# Side-chain swaps in a minibinder for a UPF0223 family protein

Target, a UPF0223 family protein from Lapidilactobacillus: MEHNYSYPLDPDWSTAEILLVMHLYNLVEVAYEHQVNVAEFRNVWHEYTYFYPAKMDQRRLDHEFNAVSGYSIYRVQQAVQKAAPNQKTITMK

Starting minibinder, 93 residues: DKLREQIINLLKKFLELFEENEDFNITYEDLEEVVEDVDVDEEFEDFVKQLLKILSFFVKKMKEAKNDEEVLRYLKNRAIRMLRILLDFFEKQ

Co-folded model of the target and the binder:
Amino acid sequence: MEHNYSYPLDPDWSTAEILLVMHLYNLVEVAYEHQVNVAEFRNVWHEYTYFYPAKMDQRRLDHEFNAVSGYSIYRVQQAVQKAAPNQKTITMK
Amino acid sequence: DKLREQIINLLKKFLELFEENEDFNITYEDLEEVVEDVDVDEEFEDFVKQLLKILSFFVKKMKEAKNDEEVLRYLKNRAIRMLRILLDFFEKQ
Repeated sequence: MEHNYSYPLDPDWSTAEILLVMHLYNLVEVAYEHQVNVAEFRNVWHEYTYFYPAKMDQRRLDHEFNAVSGYSIYRVQQAVQKAAPNQKTITMK
Repeated sequence: DKLREQIINLLKKFLELFEENEDFNITYEDLEEVVEDVDVDEEFEDFVKQLLKILSFFVKKMKEAKNDEEVLRYLKNRAIRMLRILLDFFEKQ
């Protein structure tokens, strides 16, 4: 199975944080594998940065997820930021 | 531990719903029926609402895919993968 990797999940996170990070990981994967909804990603990203406002923590999680998945959370975020106003989905390369 | 067991039970019920659906026709009503079958107390309510939000994303996308069986299968498998990862995580706590 092509997606059998261990997600970087911290057992010290609250249940809300675990679900939020799982949702973020899923959207990043969908962006690379199919297409991700821009509005949904922006909402999840906003909540994610509220829980992890320090850029260093965000970069650490991005690196850990990239190491297991090959996907980059930040590259998806950058693509979403650059999306045209009427663009509803993003697909990564 | 009570919250953890409630989470595990709910995840198993949703996993069964998605895994047994051969028609790719899961609705918002199907999601709500799973929740109605579970005792939701105040501590569990936030997890239930947040998980429903995530699963509703998959249902919305499946409706938008209409009869595209390749996309429908992808979405179903994505939801199943997420539920299995969450279940494994909470069972190890």

The site combined a largely nonpolar helical patch of the target (T15, A16, I18, L19, M22), a more polar stretch running from H23 to E40 that included the acidic E29 and E33, and a loop carrying H3, Y5, Y7, L9 and P11. The binder met it mainly with helices 3 and 4.

All structures and binding effects described here were computed, not measured. Each variant was compared with its parent, the best design up to that point. Swaps always refer to binder residues.

## F89V

F89, on helix 4, rested against target L9, P11 and I18. With valine in its place, the binder was predicted to bind more weakly. V89 only grazed L9 and I18, and binder F90 also lost target I18. The short, branched side chain probably covered this nonpolar patch poorly.

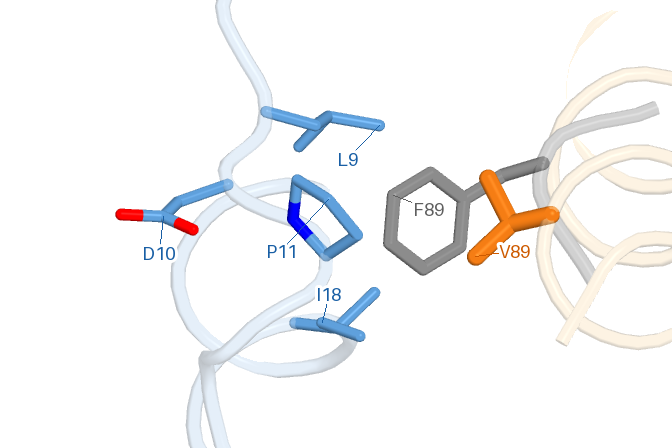
F89V beside target L9, D10, P11 and I18, with the old side chain in gray, the new one in orange and target residues in blue. Dashes in these pictures mark polar contacts in a single prediction; some don't hold up in repeat predictions, and the text doesn't count them.

## I7T/K61S

I7, on helix 1, touched target T15, while K61, on helix 3, had no lasting partner. The calculation rated the variant level with the parent. T7 kept only a faint contact with T15 and S61 made none, suggesting that the isoleucine contributed little.

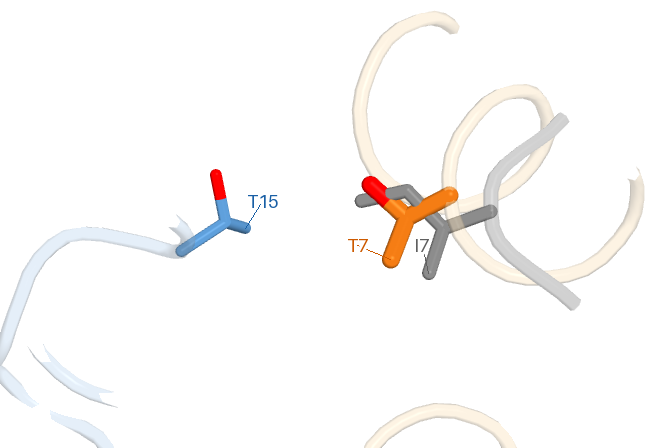
I7T with target T15.

## I7L/R78K

This variant paired another swap at I7 with one at R78, a helix 4 residue that lay against target E29 and V30 and formed salt bridges with E29 and E33. It was disfavored by the calculation. L7 lost T15, and K78 kept the salt bridges and V30 but no longer nestled against E29. Preserving the charge pairs was not enough, though neither swap could be singled out.

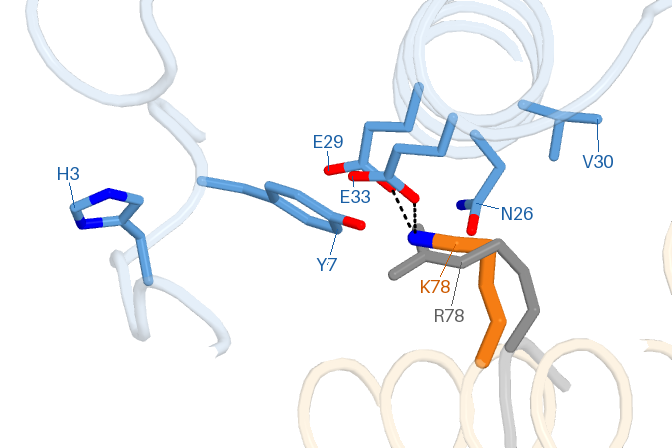
R78K among target H3, Y7, N26, E29, V30 and E33.

## F47L/F58M

On helix 3, F47 covered target T15 and L19, and F58 brushed target N26. Replacing both gave much weaker predicted binding. L47 touched T15 and A16 but left L19, while M58 remained marginal at N26. Poorer nonpolar packing may have contributed, although the rings could also have been supporting the binder's own fold.

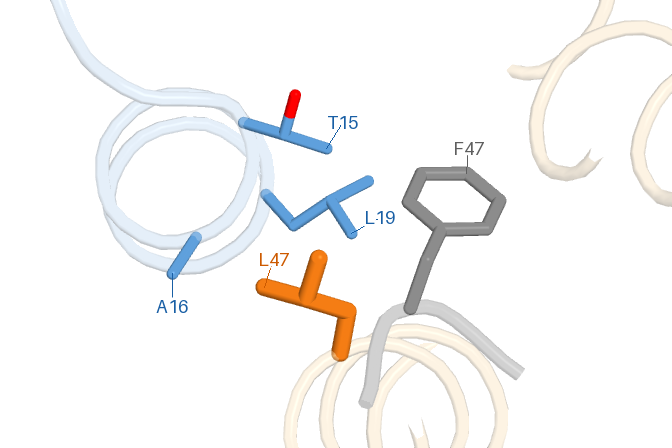
F47L with target T15, A16 and L19.

## F58H/Y74W

Here F58, at the edge of target N26, was swapped along with Y74, a helix 4 residue that hydrogen-bonded to target E33 and leaned on E33 and H34. Predicted binding was essentially unchanged. H58 had no stable contact, and W74 lay against V30 and H34 without the hydrogen bond. The larger ring may have made up for the missing hydroxyl.

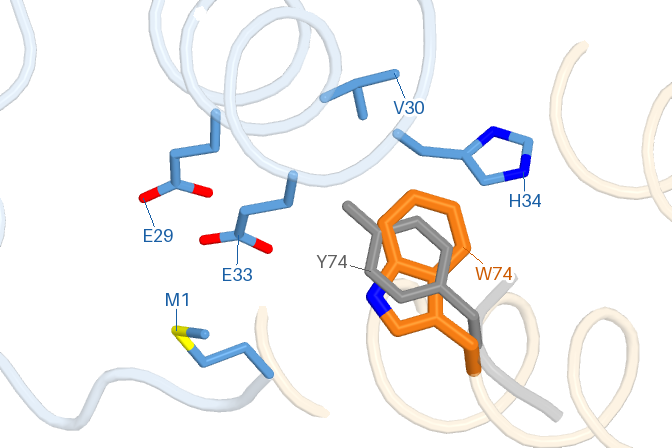
Y74W near target M1, E29, V30, E33 and H34.

## V71M/R81Q

On helix 4, V71 touched target H34. R81 lay along target Y5 and Y7, hydrogen-bonded to the H3 backbone and formed a salt bridge with E29. The double swap was neither favored nor disfavored. M71 retained H34, and Q81 held on to H3 but gave up the tyrosines and the salt bridge. New contacts from binder F57, F58 and K61 may have compensated.

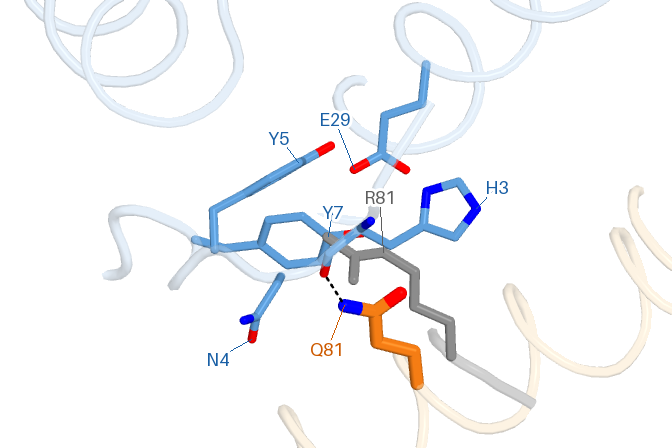
R81Q near target H3, N4, Y5, Y7 and E29.

## K61E

This swap reversed the charge of K61, which had no persistent contact with the target. The variant was predicted to bind much more tightly and became the parent. E61 only skimmed target N37, which binder F57 now also touched. These small changes did not explain so large a gain. Since serine had been neutral here, albeit alongside I7T, glutamate perhaps did more than remove a positive charge, for instance by influencing how helix 3 sat.

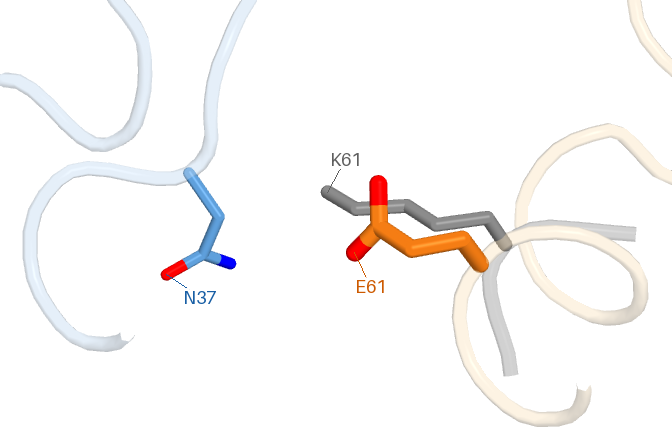
K61E with target N37.

## F47M

In the new K61E parent, F47, the cover for target T15 and L19, was swapped alone. The calculation found little difference. M47 kept only T15, while binder L3 reached T15 and binder Q50 reached target L20. Flexible methionine seemed an adequate substitute, so losing L19 at this position was unlikely to be the whole explanation for F47L/F58M.

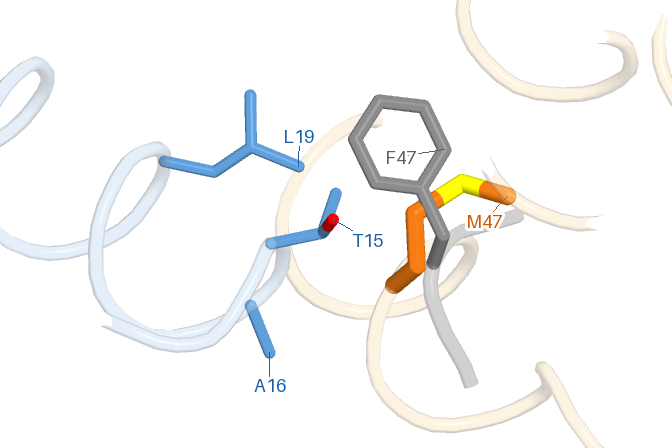
F47M with target T15, A16 and L19.

## R81K

In this parent, R81 hydrogen-bonded to target Y7 and paired with target E29. Lysine was predicted to bind about as well. K81 preserved both interactions and also lay against Y7, so the guanidinium group appeared dispensable.

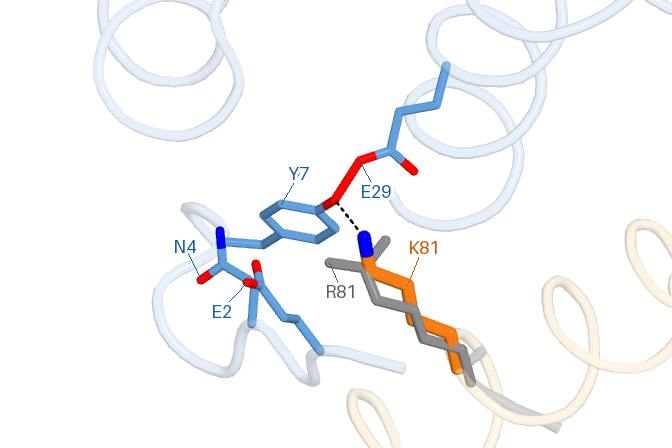
R81K near target E2, N4, Y7 and E29.

## F57Y

F57, on helix 3, spread across target H23, L27, N37 and E40. Adding a hydroxyl left predicted binding about where it was. Y57 retained all but N37, and the hydroxyl found no hydrogen-bond partner on the target, which may be why it brought no benefit.

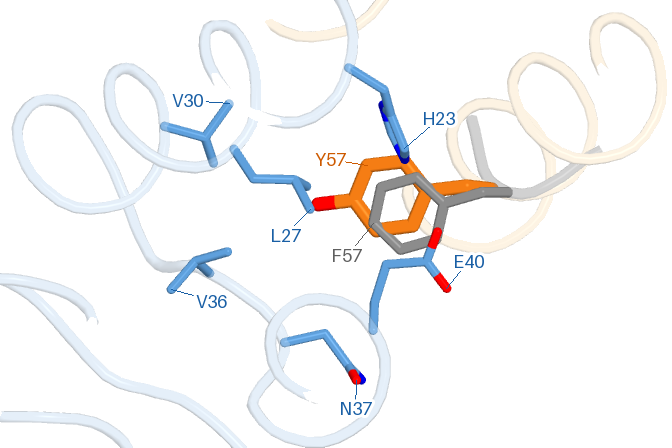
F57Y among target H23, L27, V30, V36, N37 and E40.

## V71A/F90M

These residues lay far apart on helix 4, V71 against target H34 and F90 against target T15 and I18. The calculation disfavored the pair of swaps. A71 scarcely reached H34, and M90 had no regular partner. Packing thinned at both ends of the interface, and either loss could have been responsible.

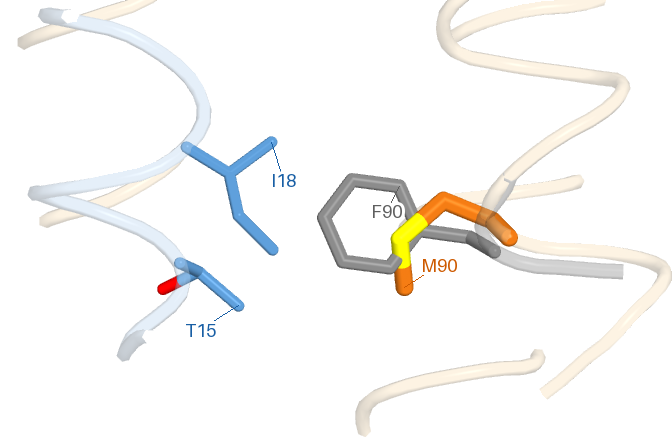
F90M with target T15 and I18.

## F89Q

F89, the ring over target L9, P11 and I18, was now exchanged for a polar residue. The variant was predicted to bind much like its parent. Q89 touched only L9, while binder M82 picked up target H23. Glutamine reaches farther than valine, which may explain the different outcomes, although the parents also differed. An aromatic ring did not seem essential here.

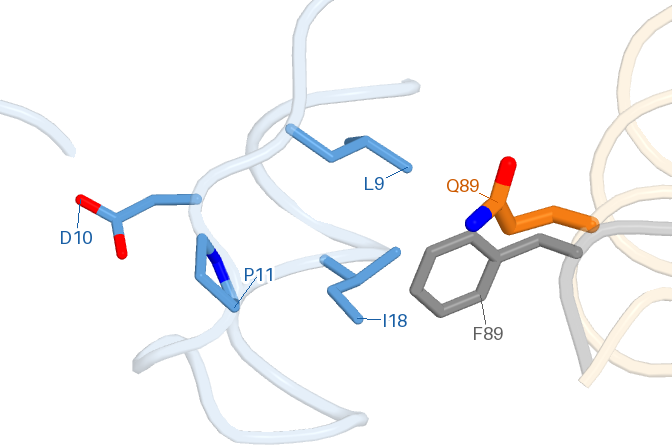
F89Q beside target L9, D10, P11 and I18.

## I85K

I85, on helix 4, sat among target Y5, Y7 and M22. Weaker binding was predicted for the lysine variant. K85 kept Y7 and hydrogen-bonded to the Y5 backbone but lost M22, and binder R81 lost its hydrogen bond to Y7. A charged, flexible side chain was probably a poor filler for this hydrophobic niche.

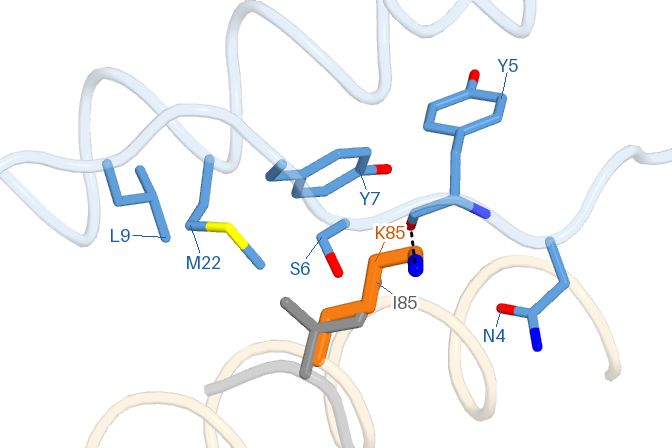
I85K among target N4, Y5, S6, Y7, L9 and M22.

## M82S

M82, also on helix 4, made only glancing contact with target M22. The swap to serine was disfavored. S82 gained a hydrogen bond to target N26, but binder F47, L51 and F57 lost their contacts with target T15, L19 and H23, respectively. The methionine's bulk may have helped hold helix 3 in position.

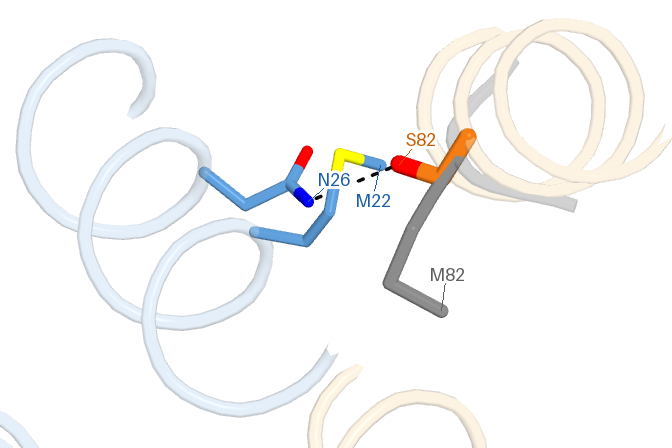
M82S with target M22 and N26.

## I54Q/R81W

I54, on helix 3, rested on target L19 and H23, while R81 bonded to target Y7 and E29. This variant was predicted to bind far more weakly. Q54 kept the old partners and added a hydrogen bond to the L19 backbone, whereas W81 lost Y7 and E29 and lay against Y5. Burying an amide or accommodating the bulky indole could each have been costly. The lost salt bridge alone seemed an unlikely cause, since V71M/R81Q had tolerated that loss.

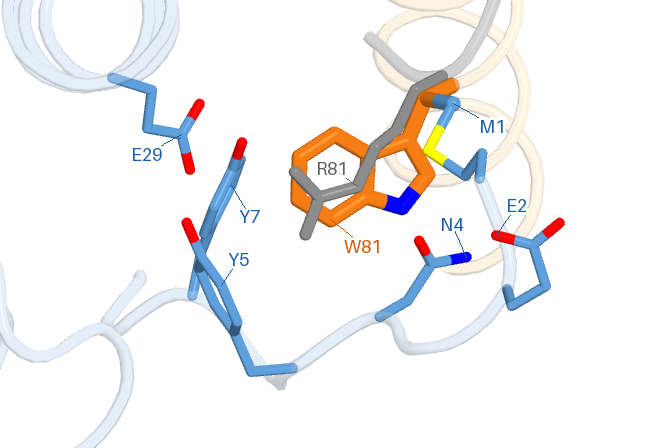
R81W near target M1, E2, N4, Y5, Y7 and E29.

## F57K/K60Y

On helix 3, F57 spanned target H23, L27, N37 and E40, and K60 just reached N37. The calculation showed no clear preference between variant and parent. K57 touched only E40, Y60 made no lasting contact, and binder E61 came near the like-charged target E40. The contacts did not explain why so much lost packing was tolerated.

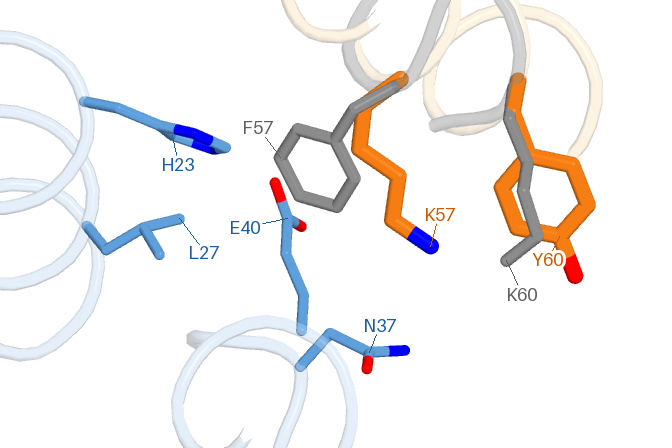
F57K/K60Y with target H23, L27, N37 and E40.

## R78H/I85L

R78 hydrogen-bonded to target N26, lay against E29 and V30, and formed salt bridges with E29 and E33. I85 occupied the niche lined by target Y5, Y7 and M22. Swapping both was strongly disfavored. H78 hydrogen-bonded to N26 and E29 but formed no salt bridges, and L85 kept only Y7. As with I85K, M22 was lost and helix 3 shed contacts, which hinted at a need for isoleucine's shape, though the histidine may have shared the cost.

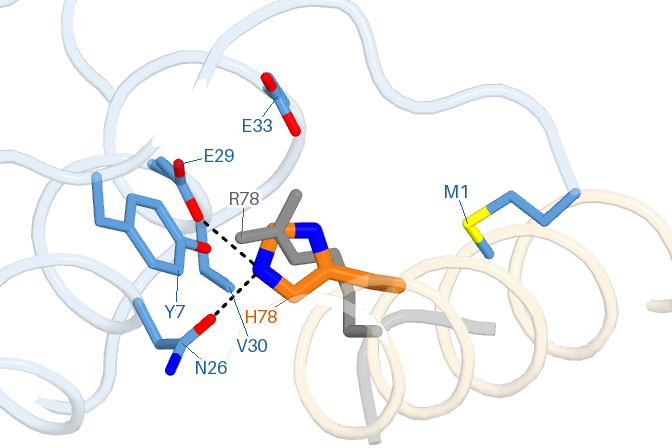
R78H near target M1, Y7, N26, E29, V30 and E33.

## K53G/R78G

K53, on helix 3, formed a salt bridge with target E47, while R78 engaged target N26, E29, V30 and E33. With glycine at both positions, the variant was predicted to bind more tightly, and it replaced the parent. G53 had no stable contact and G78 only grazed N26, but binder R81 gained a hydrogen bond to the target Y5 backbone and binder M82 settled against target M22. Removing long side chains may have let the surfaces fit together better. Neither swap was tested alone, and the contacts explained the gain only in part.

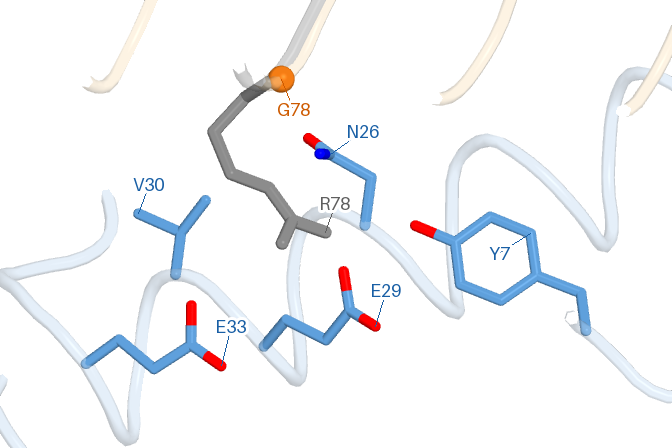
R78G near target Y7, N26, E29, V30 and E33.

## The resulting design

The best design carried K53G, K61E and R78G. It was predicted to bind much more tightly than the starting binder, with a confidently modelled interface.

Final sequence: DKLREQIINLLKKFLELFEENEDFNITYEDLEEVVEDVDVDEEFEDFVKQLLGILSFFVKEMKEAKNDEEVLRYLKNGAIRMLRILLDFFEKQ

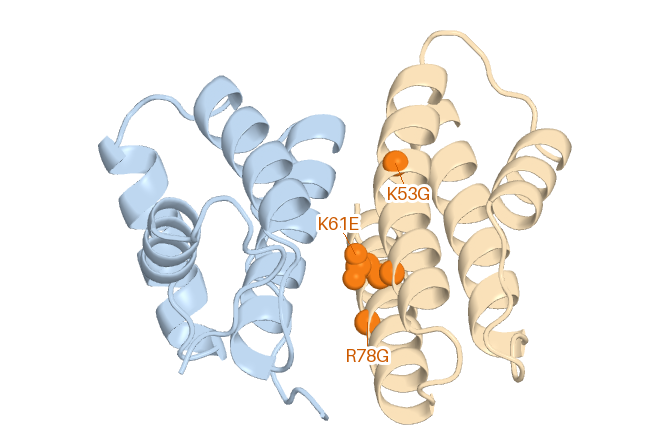
The final complex, with the target in pale blue, the binder in pale orange and the side chains that differ from the start as orange spheres.

## What this target wants from a binder

The predictions favored a nonpolar center, with binder F47, L51, I54, M82, I85 and L86 covering target T15, L19, M22 and H23. The clearest evidence supported methionine at 82 and isoleucine at 85, where polar replacements were disfavored despite new hydrogen bonds. Position 47 accepted phenylalanine or methionine. L51 and L86 were never varied.

The rim was more permissive. Binder position 89, over target L9, accepted phenylalanine or glutamine, and position 81, beside the target's loop and E29, accepted the long polar side chains of arginine, lysine and, in a double swap, glutamine. Position 74 carried either of two aromatic rings against target H34, and position 57 tolerated varied chemistry. Glutamate at 61 gave the largest predicted gain. Glycines at 53 and 78 were favored as a pair, so salt bridges to the target's glutamates were not always worth keeping.

The calculations argued against valine at 89, serine at 82 and lysine at 85. They also disfavored I7L/R78K and V71A/F90M and, more strongly, F47L/F58M, I54Q/R81W and R78H/I85L, each judged only as a pair.